# Mutating a minibinder against Listeria protein lwe1035

The target was the UPF0223 protein lwe1035 from Listeria welshimeri serovar 6b. Its binding site comprised an N-terminal loop and an adjoining helical surface, partly hydrophobic and partly charged.

Target sequence: MEYSYPLNPDWTTEEMTIVVQFLEAIERAYEKGIDTVELKDKYKEFKQVVPAKGEEKRIGIDFEKASGYSAYKVMQLVKNATTSKIKMQP

Starting minibinder, 94 residues: NNSGGGPLSPSEIQEVLEEVRRAVMAIVSRYLEGEEAREIRRVIWLKLLQAFGEVVEEAKRNPMSYDEFYRRLAERLASLKPMQEVFEILRRKQ

Co-folded model of the target and the binder:
Amino acid sequence: MEYSYPLNPDWTTEEMTIVVQFLEAIERAYEKGIDTVELKDKYKEFKQVVPAKGEEKRIGIDFEKASGYSAYKVMQLVKNATTSKIKMQP
Amino acid sequence: NNSGGGPLSPSEIQEVLEEVRRAVMAIVSRYLEGEEAREIRRVIWLKLLQAFGEVVEEAKRNPMSYDEFYRRLAERLASLKPMQEVFEILRRKQ
């Protein structure tokens, strides 16, 4: 089933793009895996758009409801990662 | 709904974005599956946001109806070079 990304209509197009690129990175972490540095960079950019922890959590919850992918679990793995690639278990 | 000729609300504009997305992604899903479809959907999302930003700026200068915004967004998306490449791929599947 195809799903939508949880976007805030008050974001600029550039901000929406940054958020979508981060959520796409979460998808890749579950699917084929993603480079650890690339994922960290996407998250850093995402945090510039969504600095508030509450909004970040809400976006992550809405995205997990739609996709089944947990941004929270991915970022927990990244924080402890010593490997060059992040690949989530089902 | 923009019945009085004033600007579309942020929620109306986002609903148009979702309608165009659903229409294009339905076409992709008809012809492609698996990893190829996922990669094309990601390209489509990025190009849709590019087209969306351009039409949003047009709407600020020239207020337009919901249906006109939809039409302009769909036309702008279809005009982007990566989208022409996507349509070529879909044509091969026929």

Binder helix 1 lay along the target's loop from Glu2 to Pro9, while helix 2 mainly faced the target's helical stretch from Met16 to Lys32. All structures and outcomes here were predicted by computer, and none was tested experimentally.

Each mutant of the binder was compared with the parent sequence, meaning the best design up to that point.

## p.Gln14Leu

Gln14, in binder helix 1, hydrogen-bonded to the backbone of target Leu7 and rested against Pro9. The leucine mutant scored far above the starting design and became the parent sequence. Leu14 packed against target Leu7, Pro9 and Met16, suggesting that covering this nonpolar patch was worth more than the hydrogen bond.

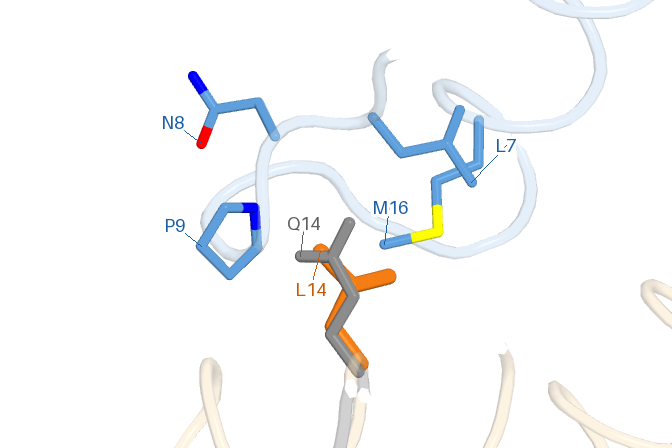
Close-up of p.Gln14Leu, with the old side chain gray, the new one orange, and target Leu7, Asn8, Pro9 and Met16 blue. In every panel, a dashed line is a polar contact in that particular model; the text goes by what most predictions agree on, which may be fewer bonds.

## p.Leu14Phe

Binder Leu14, seated against target Leu7, Pro9 and Met16, was enlarged to phenylalanine. Predicted binding was essentially unchanged, so leucine stayed. The ring reached the same partners, while binder Pro10 lost contact with target Pro9. The patch apparently accepted either hydrophobic side chain without rewarding extra bulk.

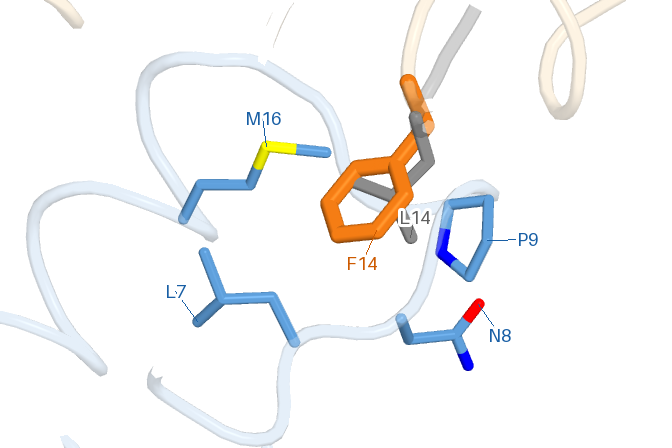
p.Leu14Phe beside target Leu7, Asn8, Pro9 and Met16.

## p.Leu46Val

In binder helix 2, Leu46 only grazed target Thr17 and Gln21. Its replacement by valine was inferior by the score and was dropped. Val46 made no consistent contact with the target. Shorter reach may have mattered, as may the lower helix propensity of a beta-branched residue.

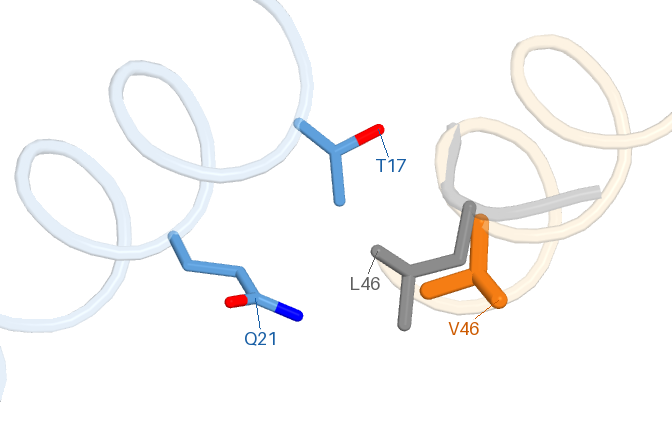
p.Leu46Val near target Thr17 and Gln21.

## p.Arg21His

Histidine replaced binder Arg21, a helix 1 residue that formed a salt bridge with target Glu2 and leaned on Ser4. Predicted binding was reduced, and arginine was retained. His21 merely brushed target Tyr3 and Ser4, while binder Arg41 shifted from target Glu2 to Tyr3 and Tyr5. Being shorter and mostly uncharged, histidine probably could not replace the ion pair.

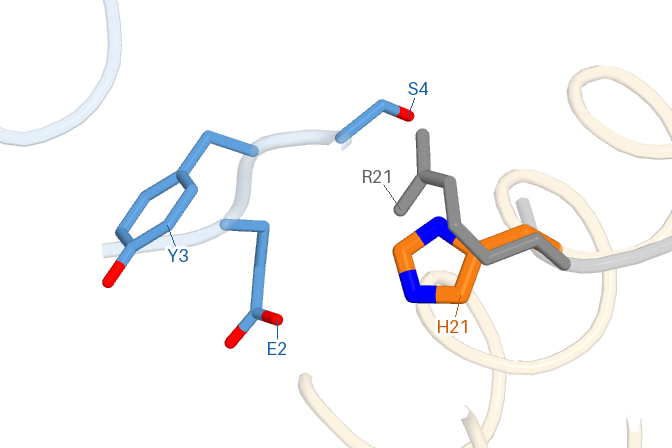
p.Arg21His with target Glu2, Tyr3 and Ser4.

## p.Phe52Leu

Phe52, on binder helix 2, lay against target Met16. With leucine there, the mutant was superior by the score and became the parent sequence. Leu52 contacted target Thr13 instead, and binder Arg41 lost its packing with target Glu2. The smaller side chain may have fitted more easily, though these contacts did not clearly explain the gain.

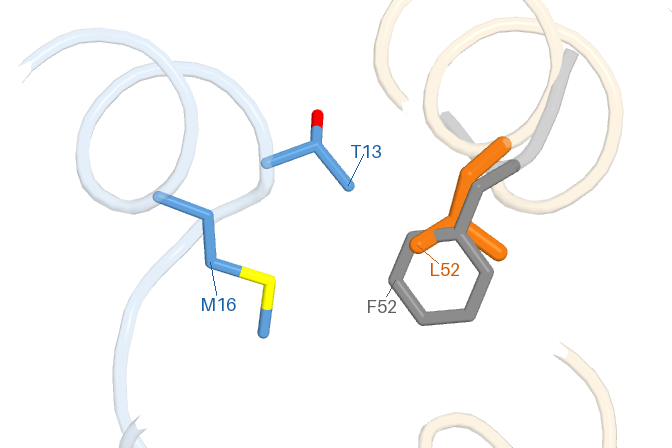
p.Phe52Leu beside target Thr13 and Met16.

## p.Leu46Phe

Binder Leu46, which now rested on target Glu24, was changed to phenylalanine. The mutant scored about level with the parent sequence and was not kept. Phe46 spread across target Thr17, Val20, Gln21 and Glu24, and binder Arg41 and Arg42 gained packing with target Glu2 and Glu27, respectively. Covering a largely polar surface with a nonpolar ring may have offered little net benefit.

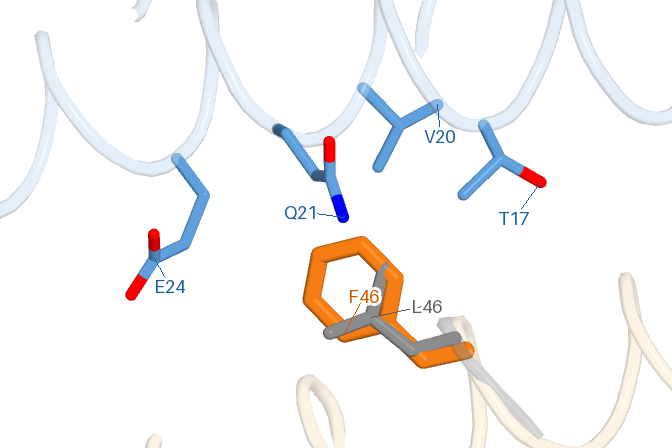
p.Leu46Phe with target Thr17, Val20, Gln21 and Glu24.

## p.Trp45Leu

Trp45, on binder helix 2, packed against Ser4, Tyr5 and Leu7 of the target's loop. Substituting leucine greatly reduced predicted binding, so tryptophan remained. Leu45 kept target Tyr5 and reached Val20 but lost Ser4 and Leu7. The broad indole ring likely spanned the loop in a way that leucine could not.

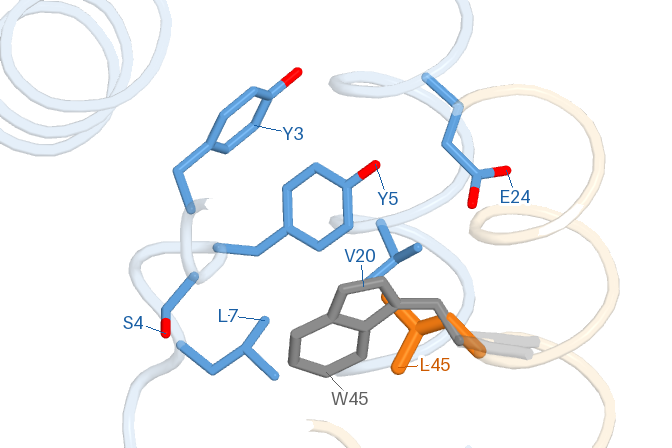
p.Trp45Leu among target Tyr3, Ser4, Tyr5, Leu7, Val20 and Glu24.

## p.Glu18Gln

Binder Glu18, which hydrogen-bonded from helix 1 to target Ser4, was exchanged for its amide counterpart, glutamine. This mutant scored far below the parent sequence and was discarded. Gln18 still bonded to Ser4, although binder Leu14 lost contact with target Met16. A charged carboxylate may have been the better hydrogen-bond acceptor, but the contacts alone did not account for so large a drop.

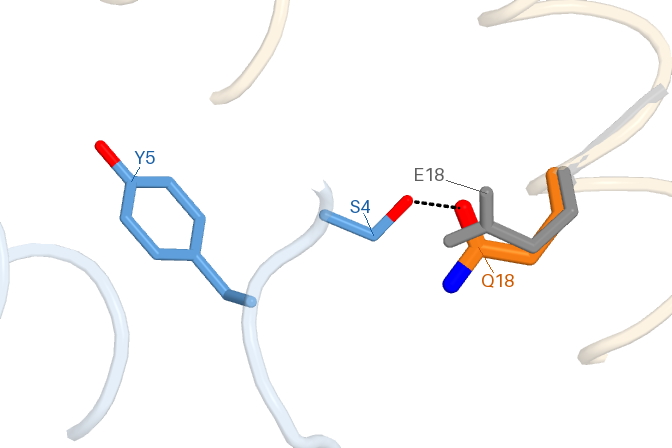
p.Glu18Gln near target Ser4 and Tyr5.

## p.Arg42Tyr

Arg42, on binder helix 2, lay across target Glu24 and formed salt bridges with Glu27 and Glu31. Tyrosine left predicted binding about the same and was not adopted. Tyr42 gave up the salt bridges but packed against target Val20 and Glu24, and binder Trp45 also reached Val20. The added packing plausibly offset the lost charge pairing.

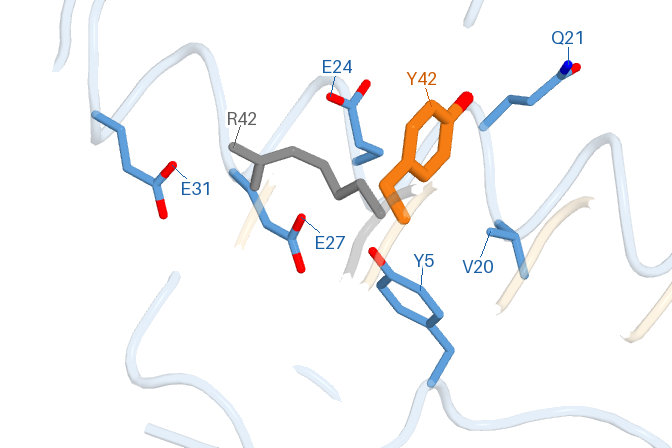
p.Arg42Tyr among target Tyr5, Val20, Gln21, Glu24, Glu27 and Glu31.

## p.Glu35Asp

Binder Glu35, a helix 2 residue that touched target Lys32 and paired with its charge, was shortened to aspartate. The score hardly moved, and glutamate stayed. Asp35 preserved both interactions, so this salt bridge seemed to tolerate either length of acidic side chain.

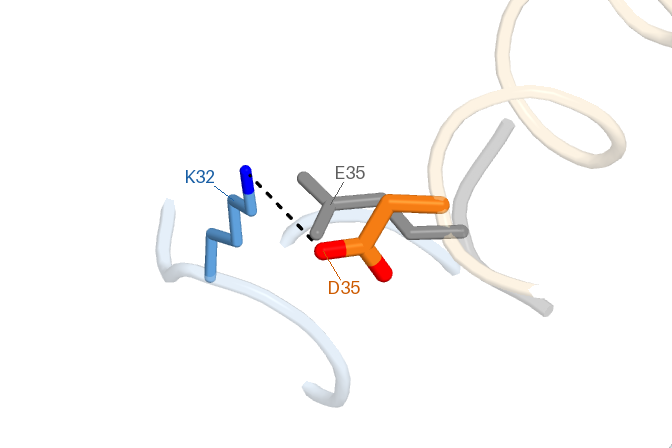
p.Glu35Asp beside target Lys32.

## p.Leu49Met

Methionine was placed at binder position 49 in helix 2, where leucine sat against target Met16, Thr17 and Val20. The mutant was far inferior by the score and was set aside. Met49 retained Met16 and Thr17 but lost Val20, while binder Arg41 gained a hydrogen bond to the backbone of target Tyr3. Leucine's branched shape probably matched this surface better than a flexible, unbranched chain.

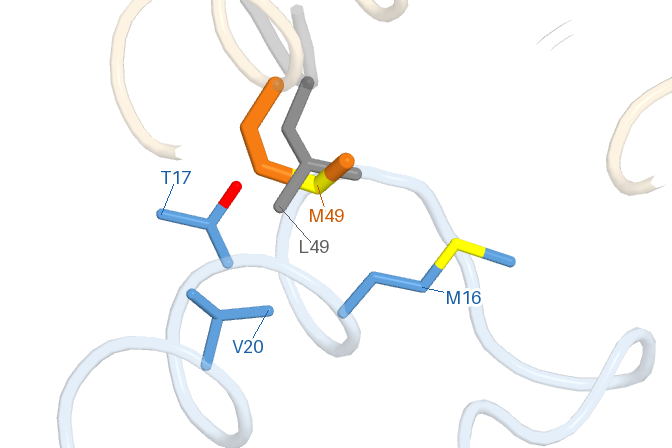
p.Leu49Met with target Met16, Thr17 and Val20.

## p.Ala37Phe

Ala37, in binder helix 2, had no lasting contact with the target. Changing it to phenylalanine improved predicted binding, and the mutation joined the parent sequence. Phe37 packed against target Glu2. The ring presumably extended the interface toward the target's N terminus, where even a glutamate offers methylene groups for packing.

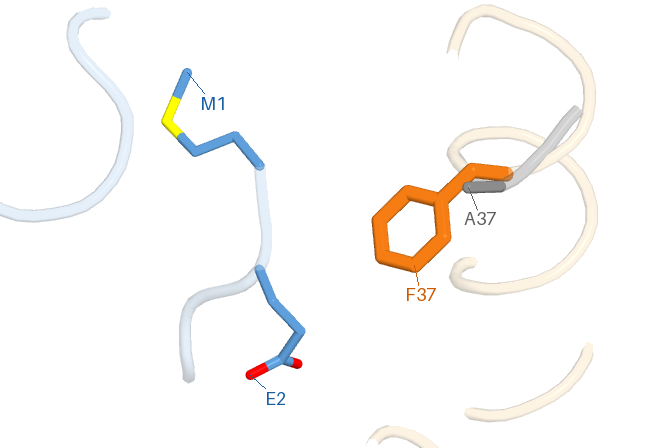
p.Ala37Phe near target Met1 and Glu2.

## p.Leu49Ala

Binder Leu49, still against target Met16, Thr17 and Val20, was trimmed to alanine. The mutant scored far below the parent sequence, which kept its leucine. Ala49 only skimmed target Thr13 and Thr17. Binder Arg21 gained a hydrogen bond to target Ser4, but binder Arg41 lost its bond to target Tyr5, and binder Leu46 left target Glu24. Like the methionine result, this suggested a need for snug packing that included Val20.

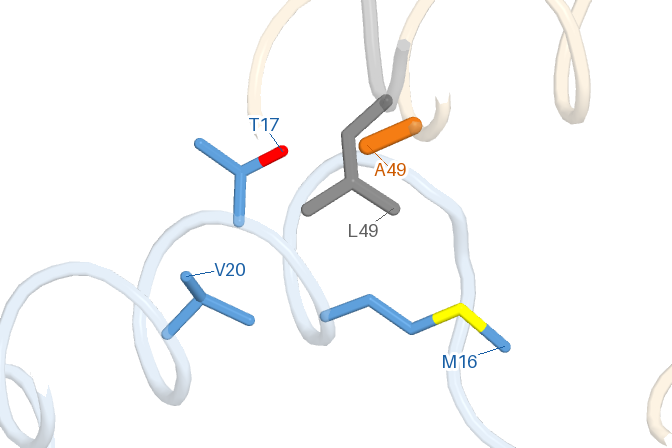
p.Leu49Ala with target Met16, Thr17 and Val20.

## p.Glu18Thr

Threonine took the place of binder Glu18, the hydrogen-bond partner of target Ser4. Predicted binding was sharply reduced, and the mutation was rejected. The mutant could not be placed reliably on the target, leaving its contacts uncertain. Taken with the glutamine result, this pointed to a need for glutamate's charge, and perhaps its reach.

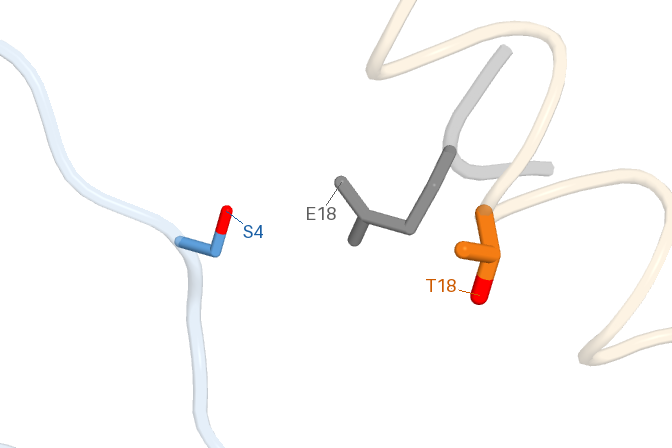
p.Glu18Thr near target Ser4.

## p.Phe37Val

Binder Phe37, whose ring rested on target Glu2, was changed to valine. The mutant scored below the parent sequence, so phenylalanine was kept. Val37 had no stable target partner; binder Leu46 also lost target Glu24, while binder Arg21 gained a hydrogen bond to target Ser4. Valine, like the original alanine, appeared too short to bridge the gap.

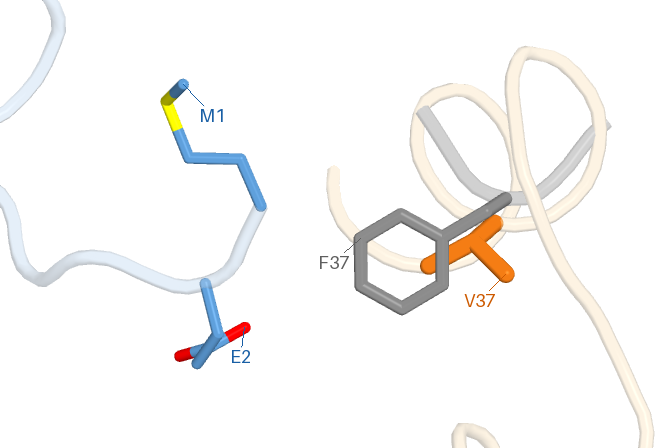
p.Phe37Val near target Met1 and Glu2.

## p.Leu17Ser

Leu17, in binder helix 1, made only glancing contact with target Leu7. The serine mutant was far inferior by the score and was not carried forward. No trustworthy binding arrangement emerged, so contacts could not explain the loss. Leucine may have supported the binder's own helical packing, a role poorly suited to a small polar residue.

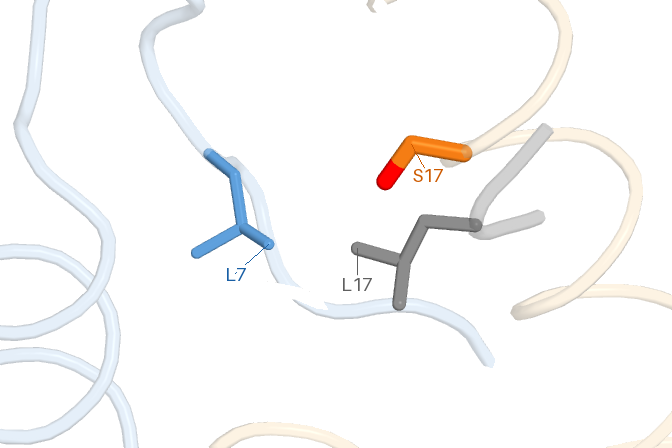
p.Leu17Ser, laid onto the pose of the parent sequence, with target Leu7.

## p.Arg42Gly

Glycine replaced binder Arg42, which packed against target Glu24 and formed ion pairs with Glu27 and Glu31. Predicted binding was greatly reduced, and arginine stayed. Gly42 made only a backbone hydrogen bond to target Tyr5.

Contacts also shifted elsewhere. Binder Ser11, Trp45 and Leu46 picked up target Pro9, Val20 and Thr17, respectively, while binder Glu35, Arg41 and Trp45 lost interactions with target Lys32, Tyr5 and Ser4. Since tyrosine had been tolerated, lost bulk or a more flexible helix was a likelier cause than lost charge alone.

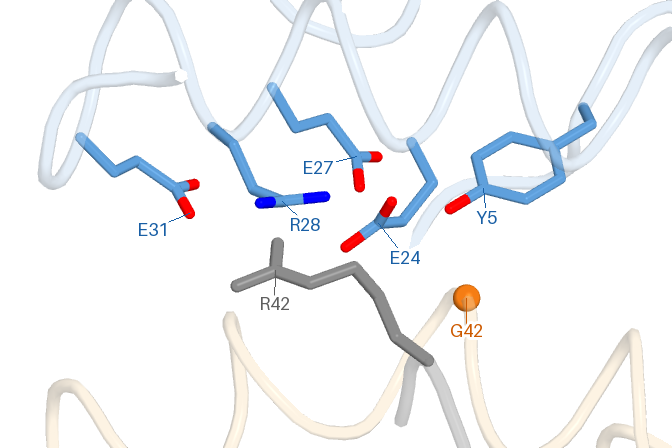
p.Arg42Gly among target Tyr5, Glu24, Glu27, Arg28 and Glu31.

## The final design: p.Gln14Leu, p.Ala37Phe and p.Phe52Leu

The best design combined these three mutations. It scored far above the starting minibinder, and its interface was predicted with confidence.

Final sequence: NNSGGGPLSPSEILEVLEEVRRAVMAIVSRYLEGEEFREIRRVIWLKLLQALGEVVEEAKRNPMSYDEFYRRLAERLASLKPMQEVFEILRRKQ

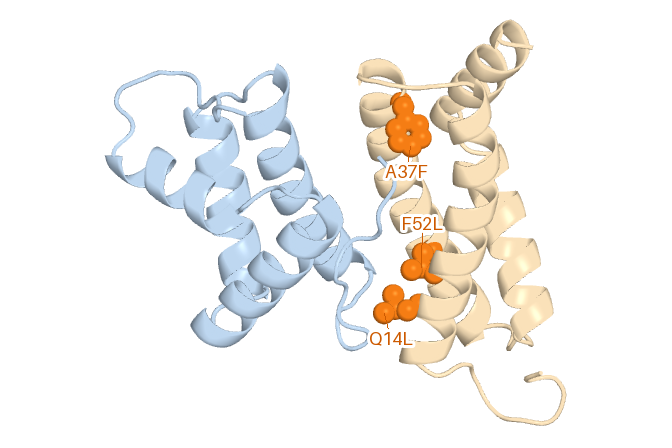
The whole final complex, with the target pale blue, the binder pale orange, and the side chains changed by p.Gln14Leu, p.Ala37Phe and p.Phe52Leu as orange spheres.

## What this target wants from a binder

The predictions favored a hydrophobic center with closely matched shapes. On the binder, this meant leucine or phenylalanine at position 14 for target Leu7, Pro9 and Met16, tryptophan at 45 across the target's loop, and leucine at 49 against target Met16, Thr17 and Val20. Toward the ends of helix 2's contact surface, they preferred phenylalanine at 37, reaching target Glu2, and leucine over phenylalanine at 52, beside target Thr13.

Among polar contacts, the predictions favored binder Glu18 for target Ser4 and binder Arg21 for target Glu2. The target's charged helical surface was more permissive: binder position 35 accepted either acidic residue opposite target Lys32, and position 42 accepted arginine or tyrosine.

By the same predictions, the binder changes to avoid were glutamine at 14, glutamine or threonine at 18, histidine at 21, small residues at 37, glycine at 42, leucine at 45, and methionine or alanine at 49. Even positions with little target contact favored a sizeable hydrophobic side chain, with leucine preferred to serine at 17 and to valine at 46.